Q: The target is the UTRA domain-containing protein from Halalkalibacter kiskunsagensis.

Target sequence: MVIKSSEKTLNVVYATTYEANLFQCDIGTPLYSIETTAFDQTQQPIHRSRSLFLANKVTFTLKSEKK

Starting minibinder: DGEVVSLRTFWVKIRGLDVKVIRVQRKLGPYRYLVEVNIFFYKDGKFLSPSEEEILSSKLMSEEELLKFVEEKVKEFLKIQ

Computed backbone of the complex, before any changes:
Amino acid sequence: MVIKSSEKTLNVVYATTYEANLFQCDIGTPLYSIETTAFDQTQQPIHRSRSLFLANKVTFTLKSEKK
Amino acid sequence: DGEVVSLRTFWVKIRGLDVKVIRVQRKLGPYRYLVEVNIFFYKDGKFLSPSEEEILSSKLMSEEELLKFVEEKVKEFLKIQ
């Protein structure tokens, strides 16, 4: 498996019964969803990843530079 | 949609986390497999986060490859914490 590019998406989703039971939180609790799709040299998606977090447990930092 | 050809479920401790792993491998066709790995991170008995992984591959994932993959996901998770 050779990854040539990837796309990462951050969304807010709301806990369903399944996530509420896992996290031991209320249904509807906001969660961060991070989805990553990785592509090979032919731009075929070869790996999809999805992670969920309680919103108060993570910090995302983006560094940006202008020229 | 493919036929399940392998199912593994186990717990492993990596870098201070208790990790539950469920891997399903499905055959989609000749040299086309879908490897699904569901990973659940726990610490001190408390659930922290799930990671759902889908990998399209030309071959089945070995047990050694599975453990390496899980360790890489643990490292990635710990950088977010």

A: Every structure, and every gain, loss or lack of effect described here, is a computed estimate rather than a measurement.

Q: What does K73F, in the binder's helix, do?

A: It is predicted to weaken binding. K73 only grazes target H47 and S49, yet with phenylalanine the complex cannot be modelled reliably. A rigid ring may suit this polar spot less than a flexible amine does. The starting design remains the incumbent.

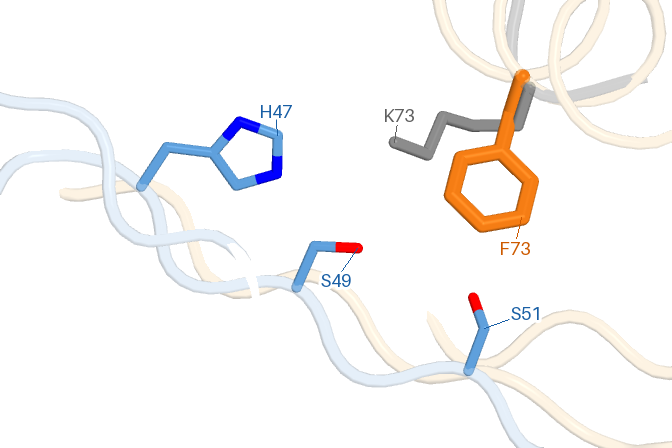
K73F overlaid on the earlier pose, with the old side chain gray, the new one orange, and target H47, S49 and S51 blue. In every panel, a dashed line is a polar contact in that particular model; the description keeps to bonds found in a majority of the models.

Q: What about F40A, F47A and E54I, in the binder's third and fourth strands?

A: The variant is inferior by the score, and its placement is uncertain. In the incumbent, both rings rest on the target's helical L22, F47 also meets target F23, and E54 makes a backbone hydrogen bond with target R48. Losing two hydrophobic rings is a plausible cause, but the swaps cannot be separated.

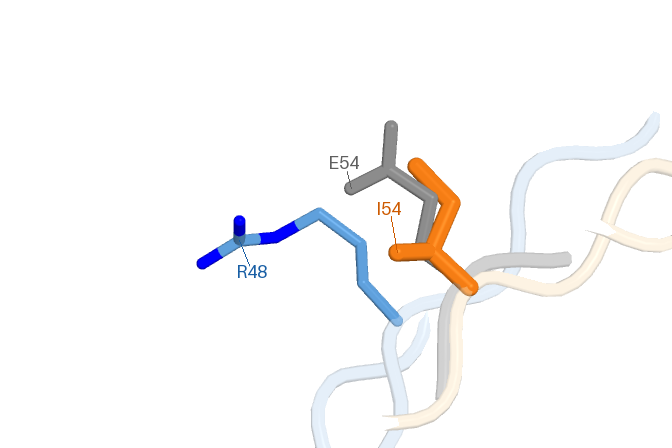
E54I overlaid on the earlier pose, beside target R48.

Q: And D1S, V37I and E53D?

A: Together they are expected to enhance affinity greatly. Binder positions 1, in a loop, and 37, in the third strand, make no lasting target contact before or after. In the fourth strand, D53 keeps the glutamate's hydrogen bonds to target H47 and S49, while binder K73 gains one to that same serine. The shorter acid may organize this polar cluster better, though no swap is isolated. All three carry forward in the new incumbent.

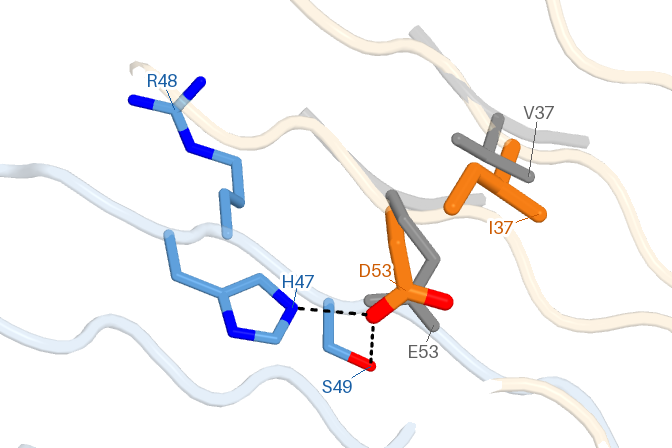
E53D and V37I, shown with target H47, R48 and S49.

Q: How do F47L, I55V and F77W fare?

A: They are predicted to be very harmful. Binder L47 still meets target L22 and F23, and W77, in the helix, still lies against target F53. V55, in the fourth strand, keeps target H47 but loses M1. So small a change in contacts does little to explain the drop.

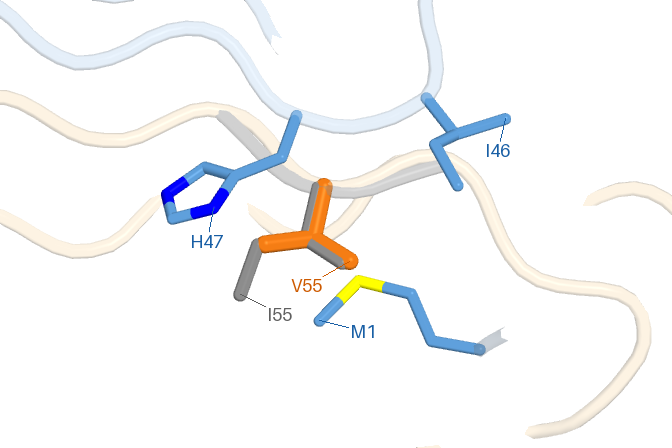
I55V beside target M1, I46 and H47.

Q: What happens with F47S?

A: Predicted binding weakens sharply. The serine reaches target L22 but loses F23, which suggests that a small polar group cannot cover this greasy patch as the ring does.

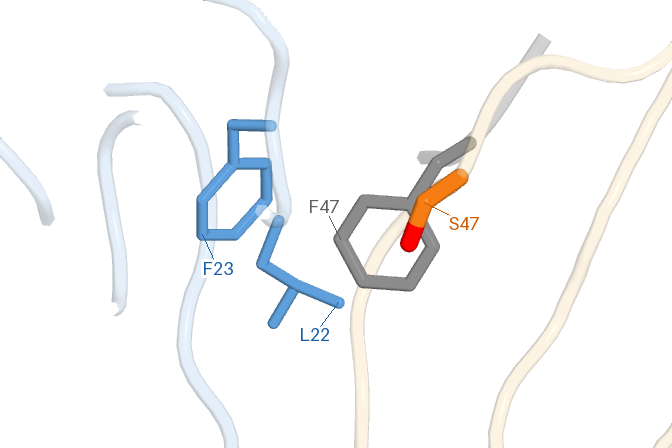
F47S beside target L22 and F23.

Q: And S49I, in the binder's fourth strand?

A: It is far inferior by the score, leaving no dependable model of the complex. Binder S49 hydrogen-bonds to the backbone of target L52 and sits against target F53. Isoleucine is bulkier and lacks a hydroxyl, and either difference could matter.

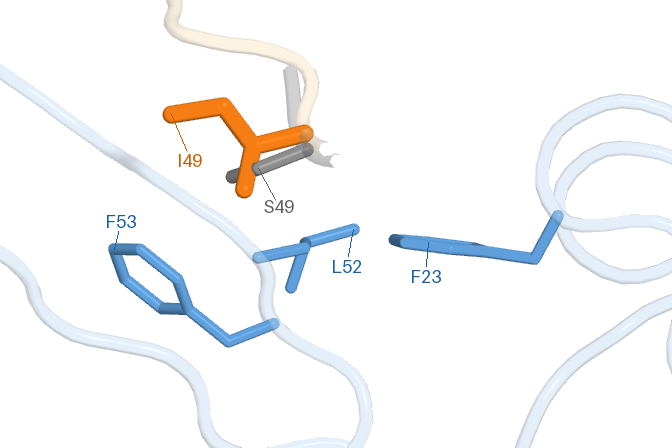
Binder S49I near target F23, L52 and F53.

Q: What comes of F47G, D53H and L56K?

A: They are expected to reduce affinity severely, and the binder's position becomes unclear. Glycine removes the ring at 47, and histidine replaces the acid that bonds to target H47 and S49. Lysine puts a charge where L56, in the fourth strand, leans on target I46 and pairs with its backbone. Any of these could contribute.

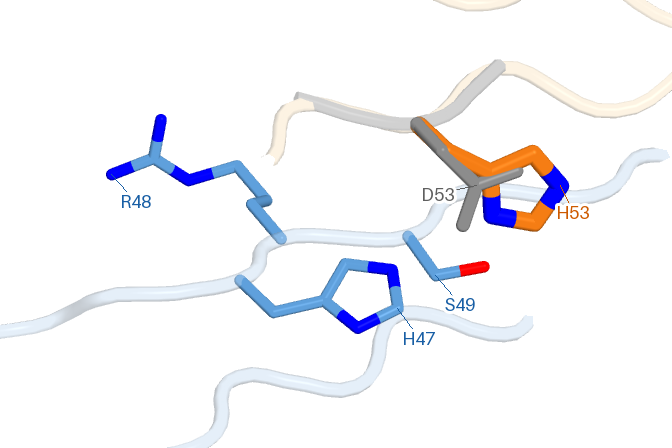
D53H overlaid on the earlier pose, with target H47, R48 and S49.

Q: How about E52L, in the same strand?

A: It is predicted to be strongly harmful, with no trustworthy docking. Binder E52 lies along target R50, pairing with its backbone and forming a salt bridge. Leucine could keep the backbone bond but cannot complement the arginine's charge, so the acid probably matters.

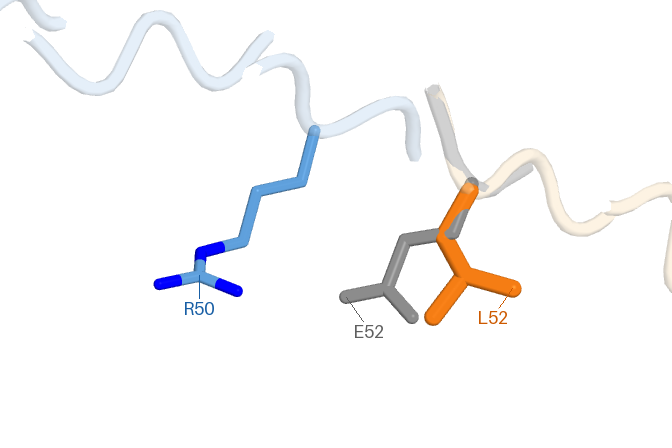
E52L beside target R50.

Q: What do F47V, S49V and Q81L do?

A: They are predicted to weaken binding. Binder V47 retains target L22 and F23. V49 stays against target F53 but loses the hydrogen bond to the target's L52 backbone. At the binder's tail, Q81 only brushes target K57 and V58, whereas L81 settles on F53. That added contact apparently fails to offset the other changes.

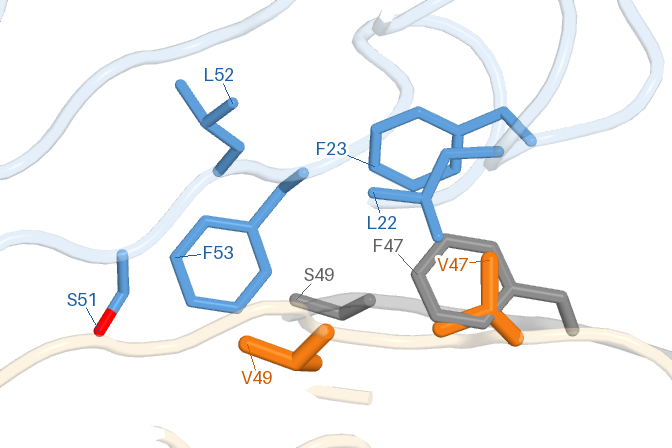
Binder S49V and F47V, with target L22, F23, S51, L52 and F53.

Q: And F47M, L48Y and S51P, all in the fourth strand?

A: This variant is much inferior by the score, and its contacts cannot be read with confidence. In the incumbent, L48 skims target F23, and binder S51 skims target S49, R50 and S51. Proline may distort the pairing strand, but the ring at 47 also goes, so the cause is unresolved.

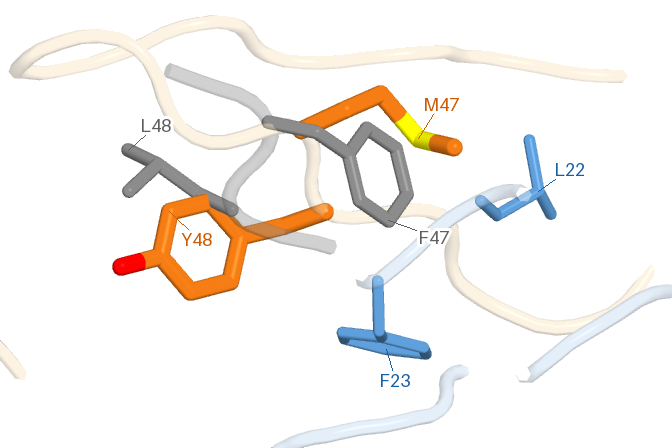
F47M and L48Y overlaid on the earlier pose, near target L22 and F23.

Q: What about F47R?

A: Expected affinity falls steeply, and no convincing arrangement emerges. Arginine brings a charge to the site facing the hydrophobic target L22 and F23. As with serine, the likely problem is the loss of a broad nonpolar surface.

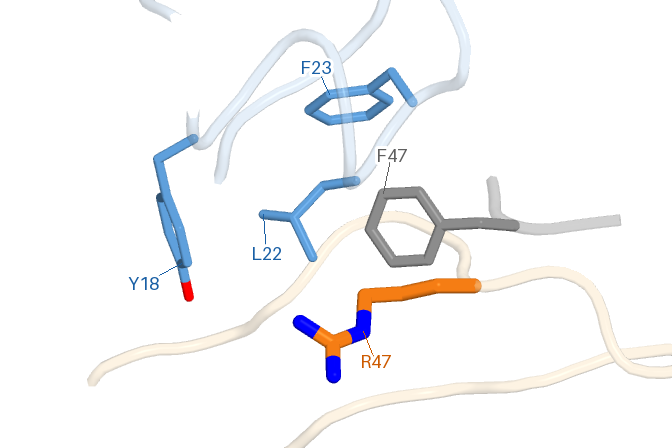
F47R near target Y18, L22 and F23.

Q: How does D53Y fare?

A: It is predicted to weaken binding greatly. Tyrosine still touches target S49 but loses the hydrogen bonds to it and to H47. Binder K73 also loses its bond to that serine, binder F40 leaves target L22, and binder F69 leaves target H47. A new contact between the two chains' S51 residues seems poor compensation. The small acid appears to support contacts beyond its own.

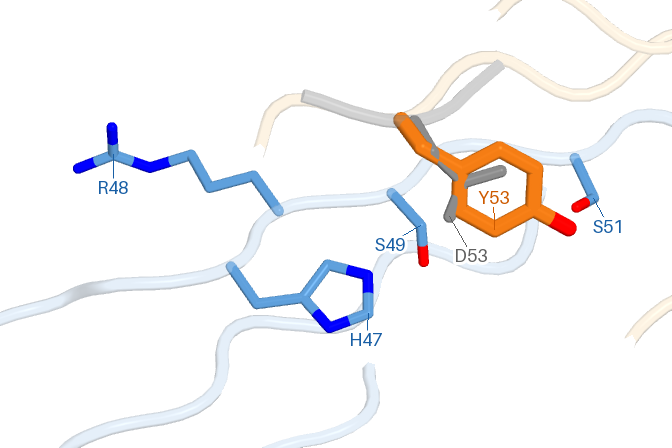
D53Y with target H47, R48, S49 and S51.

Q: And F47Y, D53A and I80V?

A: The set is predicted to be highly harmful, and the fit to the target is uncertain. It adds a hydroxyl to the ring at 47 and removes the hydrogen-bonding acid at 53. It also shortens I80, which in the incumbent's helix touches target F53 and F60 and makes a backbone bond with T59. The individual costs are unknown.

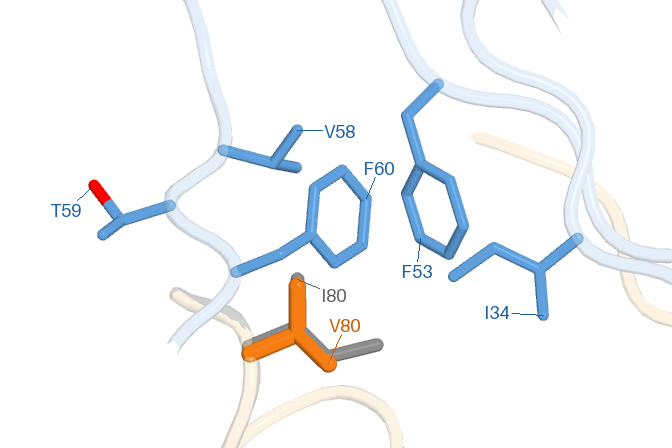
I80V overlaid on the earlier pose, with target I34, F53, V58, T59 and F60.

Q: What results from S49I, P50N and D53Y?

A: They are expected to reduce affinity substantially. Binder I49 touches target S51 and F53 but lacks the bond to target L52. N50, in the fourth strand, keeps its backbone bond with L52 but loses proline's packing on target F23 and L52. Y53 again loses its hydrogen bonds, and binder F69, K73 and F77 lose contacts too. S49I and D53Y each score poorly alone, so this says little about asparagine.

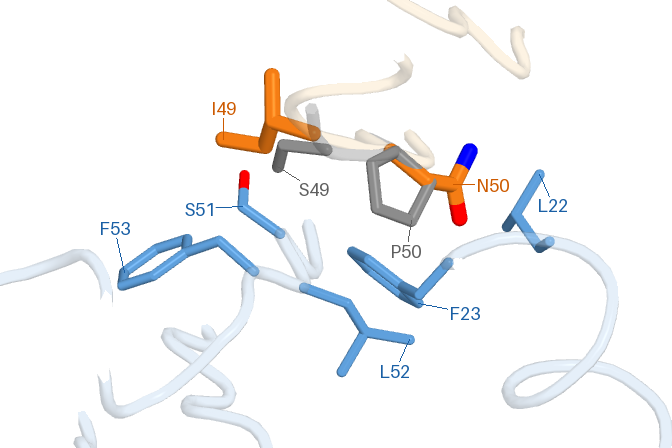
Binder P50N and S49I, with target L22, F23, S51, L52 and F53.

Q: What does I55N do?

A: It is far inferior by the score, and the binding mode is left in doubt. Binder I55 nestles against target M1 and H47, and a polar amide is probably a poor replacement for that hydrocarbon surface.

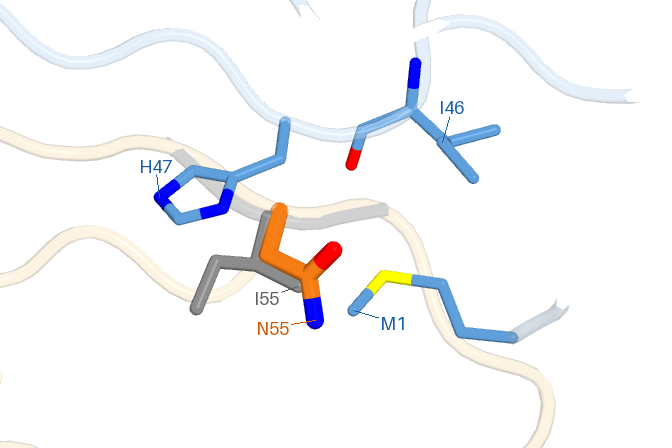
I55N overlaid on the earlier pose, near target M1, I46 and H47.

Q: How about F47Y, E54D and F77A?

A: Predicted binding is much weaker, with no well-defined complex. Aspartate could in principle keep E54's backbone bond to target R48. Alanine removes the ring resting on target F53, and tyrosine adds polarity near target L22 and F23. No single swap can be blamed.

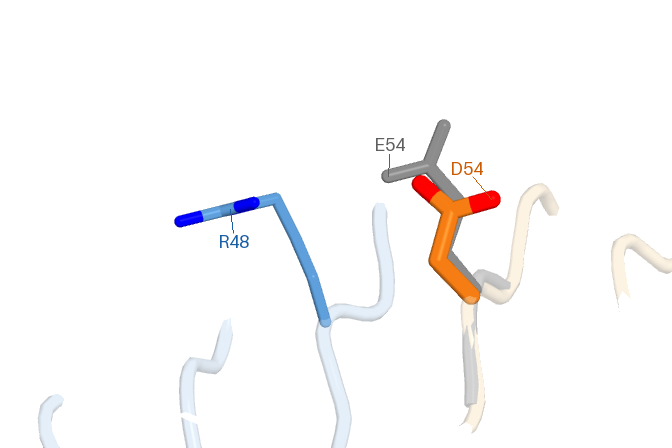
E54D beside target R48.

Q: And I55V by itself?

A: It is predicted to be harmful. Valine still touches target M1 and H47, so the contacts do not explain the decline. With one carbon fewer, it may fill the space less well.

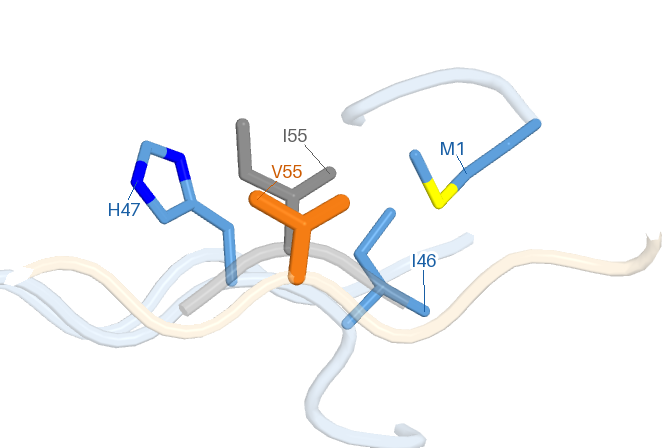
I55V with target M1, I46 and H47.

Q: What does P50L do?

A: It is predicted to strengthen binding. Binder L50 keeps the backbone bond with target L52 but loses proline's packing on target F23 and L52, so the contacts do not account for the gain. Leucine may let the strand adopt a more regular shape. This variant becomes the incumbent.

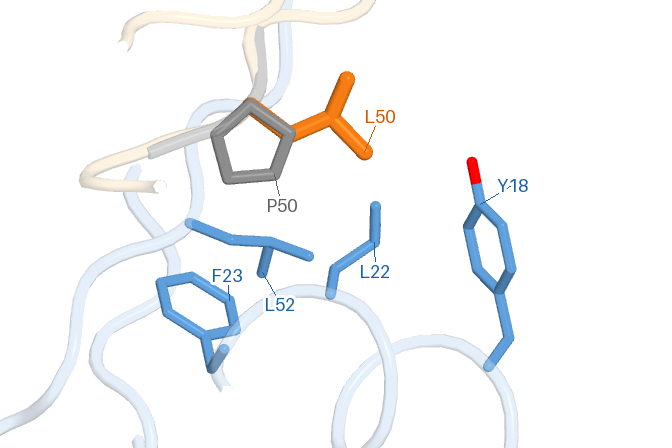
P50L near target Y18, L22, F23 and L52.

Q: Which design is best overall?

A: The one carrying D1S, V37I, E53D and P50L, which is far superior to the start by the score and has a confidently modelled interface.

Its sequence is: SGEVVSLRTFWVKIRGLDVKVIRVQRKLGPYRYLVEINIFFYKDGKFLSLSEDEILSSKLMSEEELLKFVEEKVKEFLKIQ

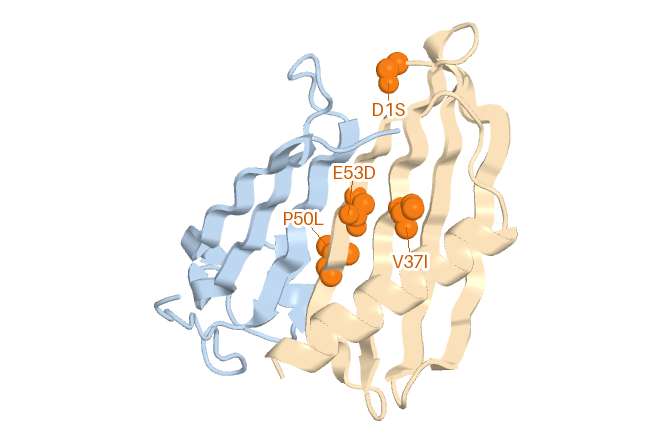
The whole final complex, with the target pale blue, the binder pale orange and the side chains that differ from the start as orange spheres.

Q: What does this target want from a binder?

A: The predictions favor a strand that pairs with the target's own, with binder positions 50, 52, 54 and 56 bonding to the backbones of target L52, R50, R48 and I46. Along it, they favor a small hydroxyl at 49 for the target's L52 backbone, an acid at 52 for target R50, and a short acid at 53, joined by binder K73, for the polar site around target H47 and S49. Leucine is preferred to proline at 50.

Hydrophobic packing completes the modelled interface. Binder F47 covers target L22 and F23, and I55 rests on target H47. Binder F40 meets target L22, F69 meets H47, and F77 and I80 meet F53, although none of these four is tested alone.

The predictions disfavor polar or charged replacements at binder position 47, a smaller or polar residue at 55, and bulky hydrophobic replacements at 49, 52, 53 and 73.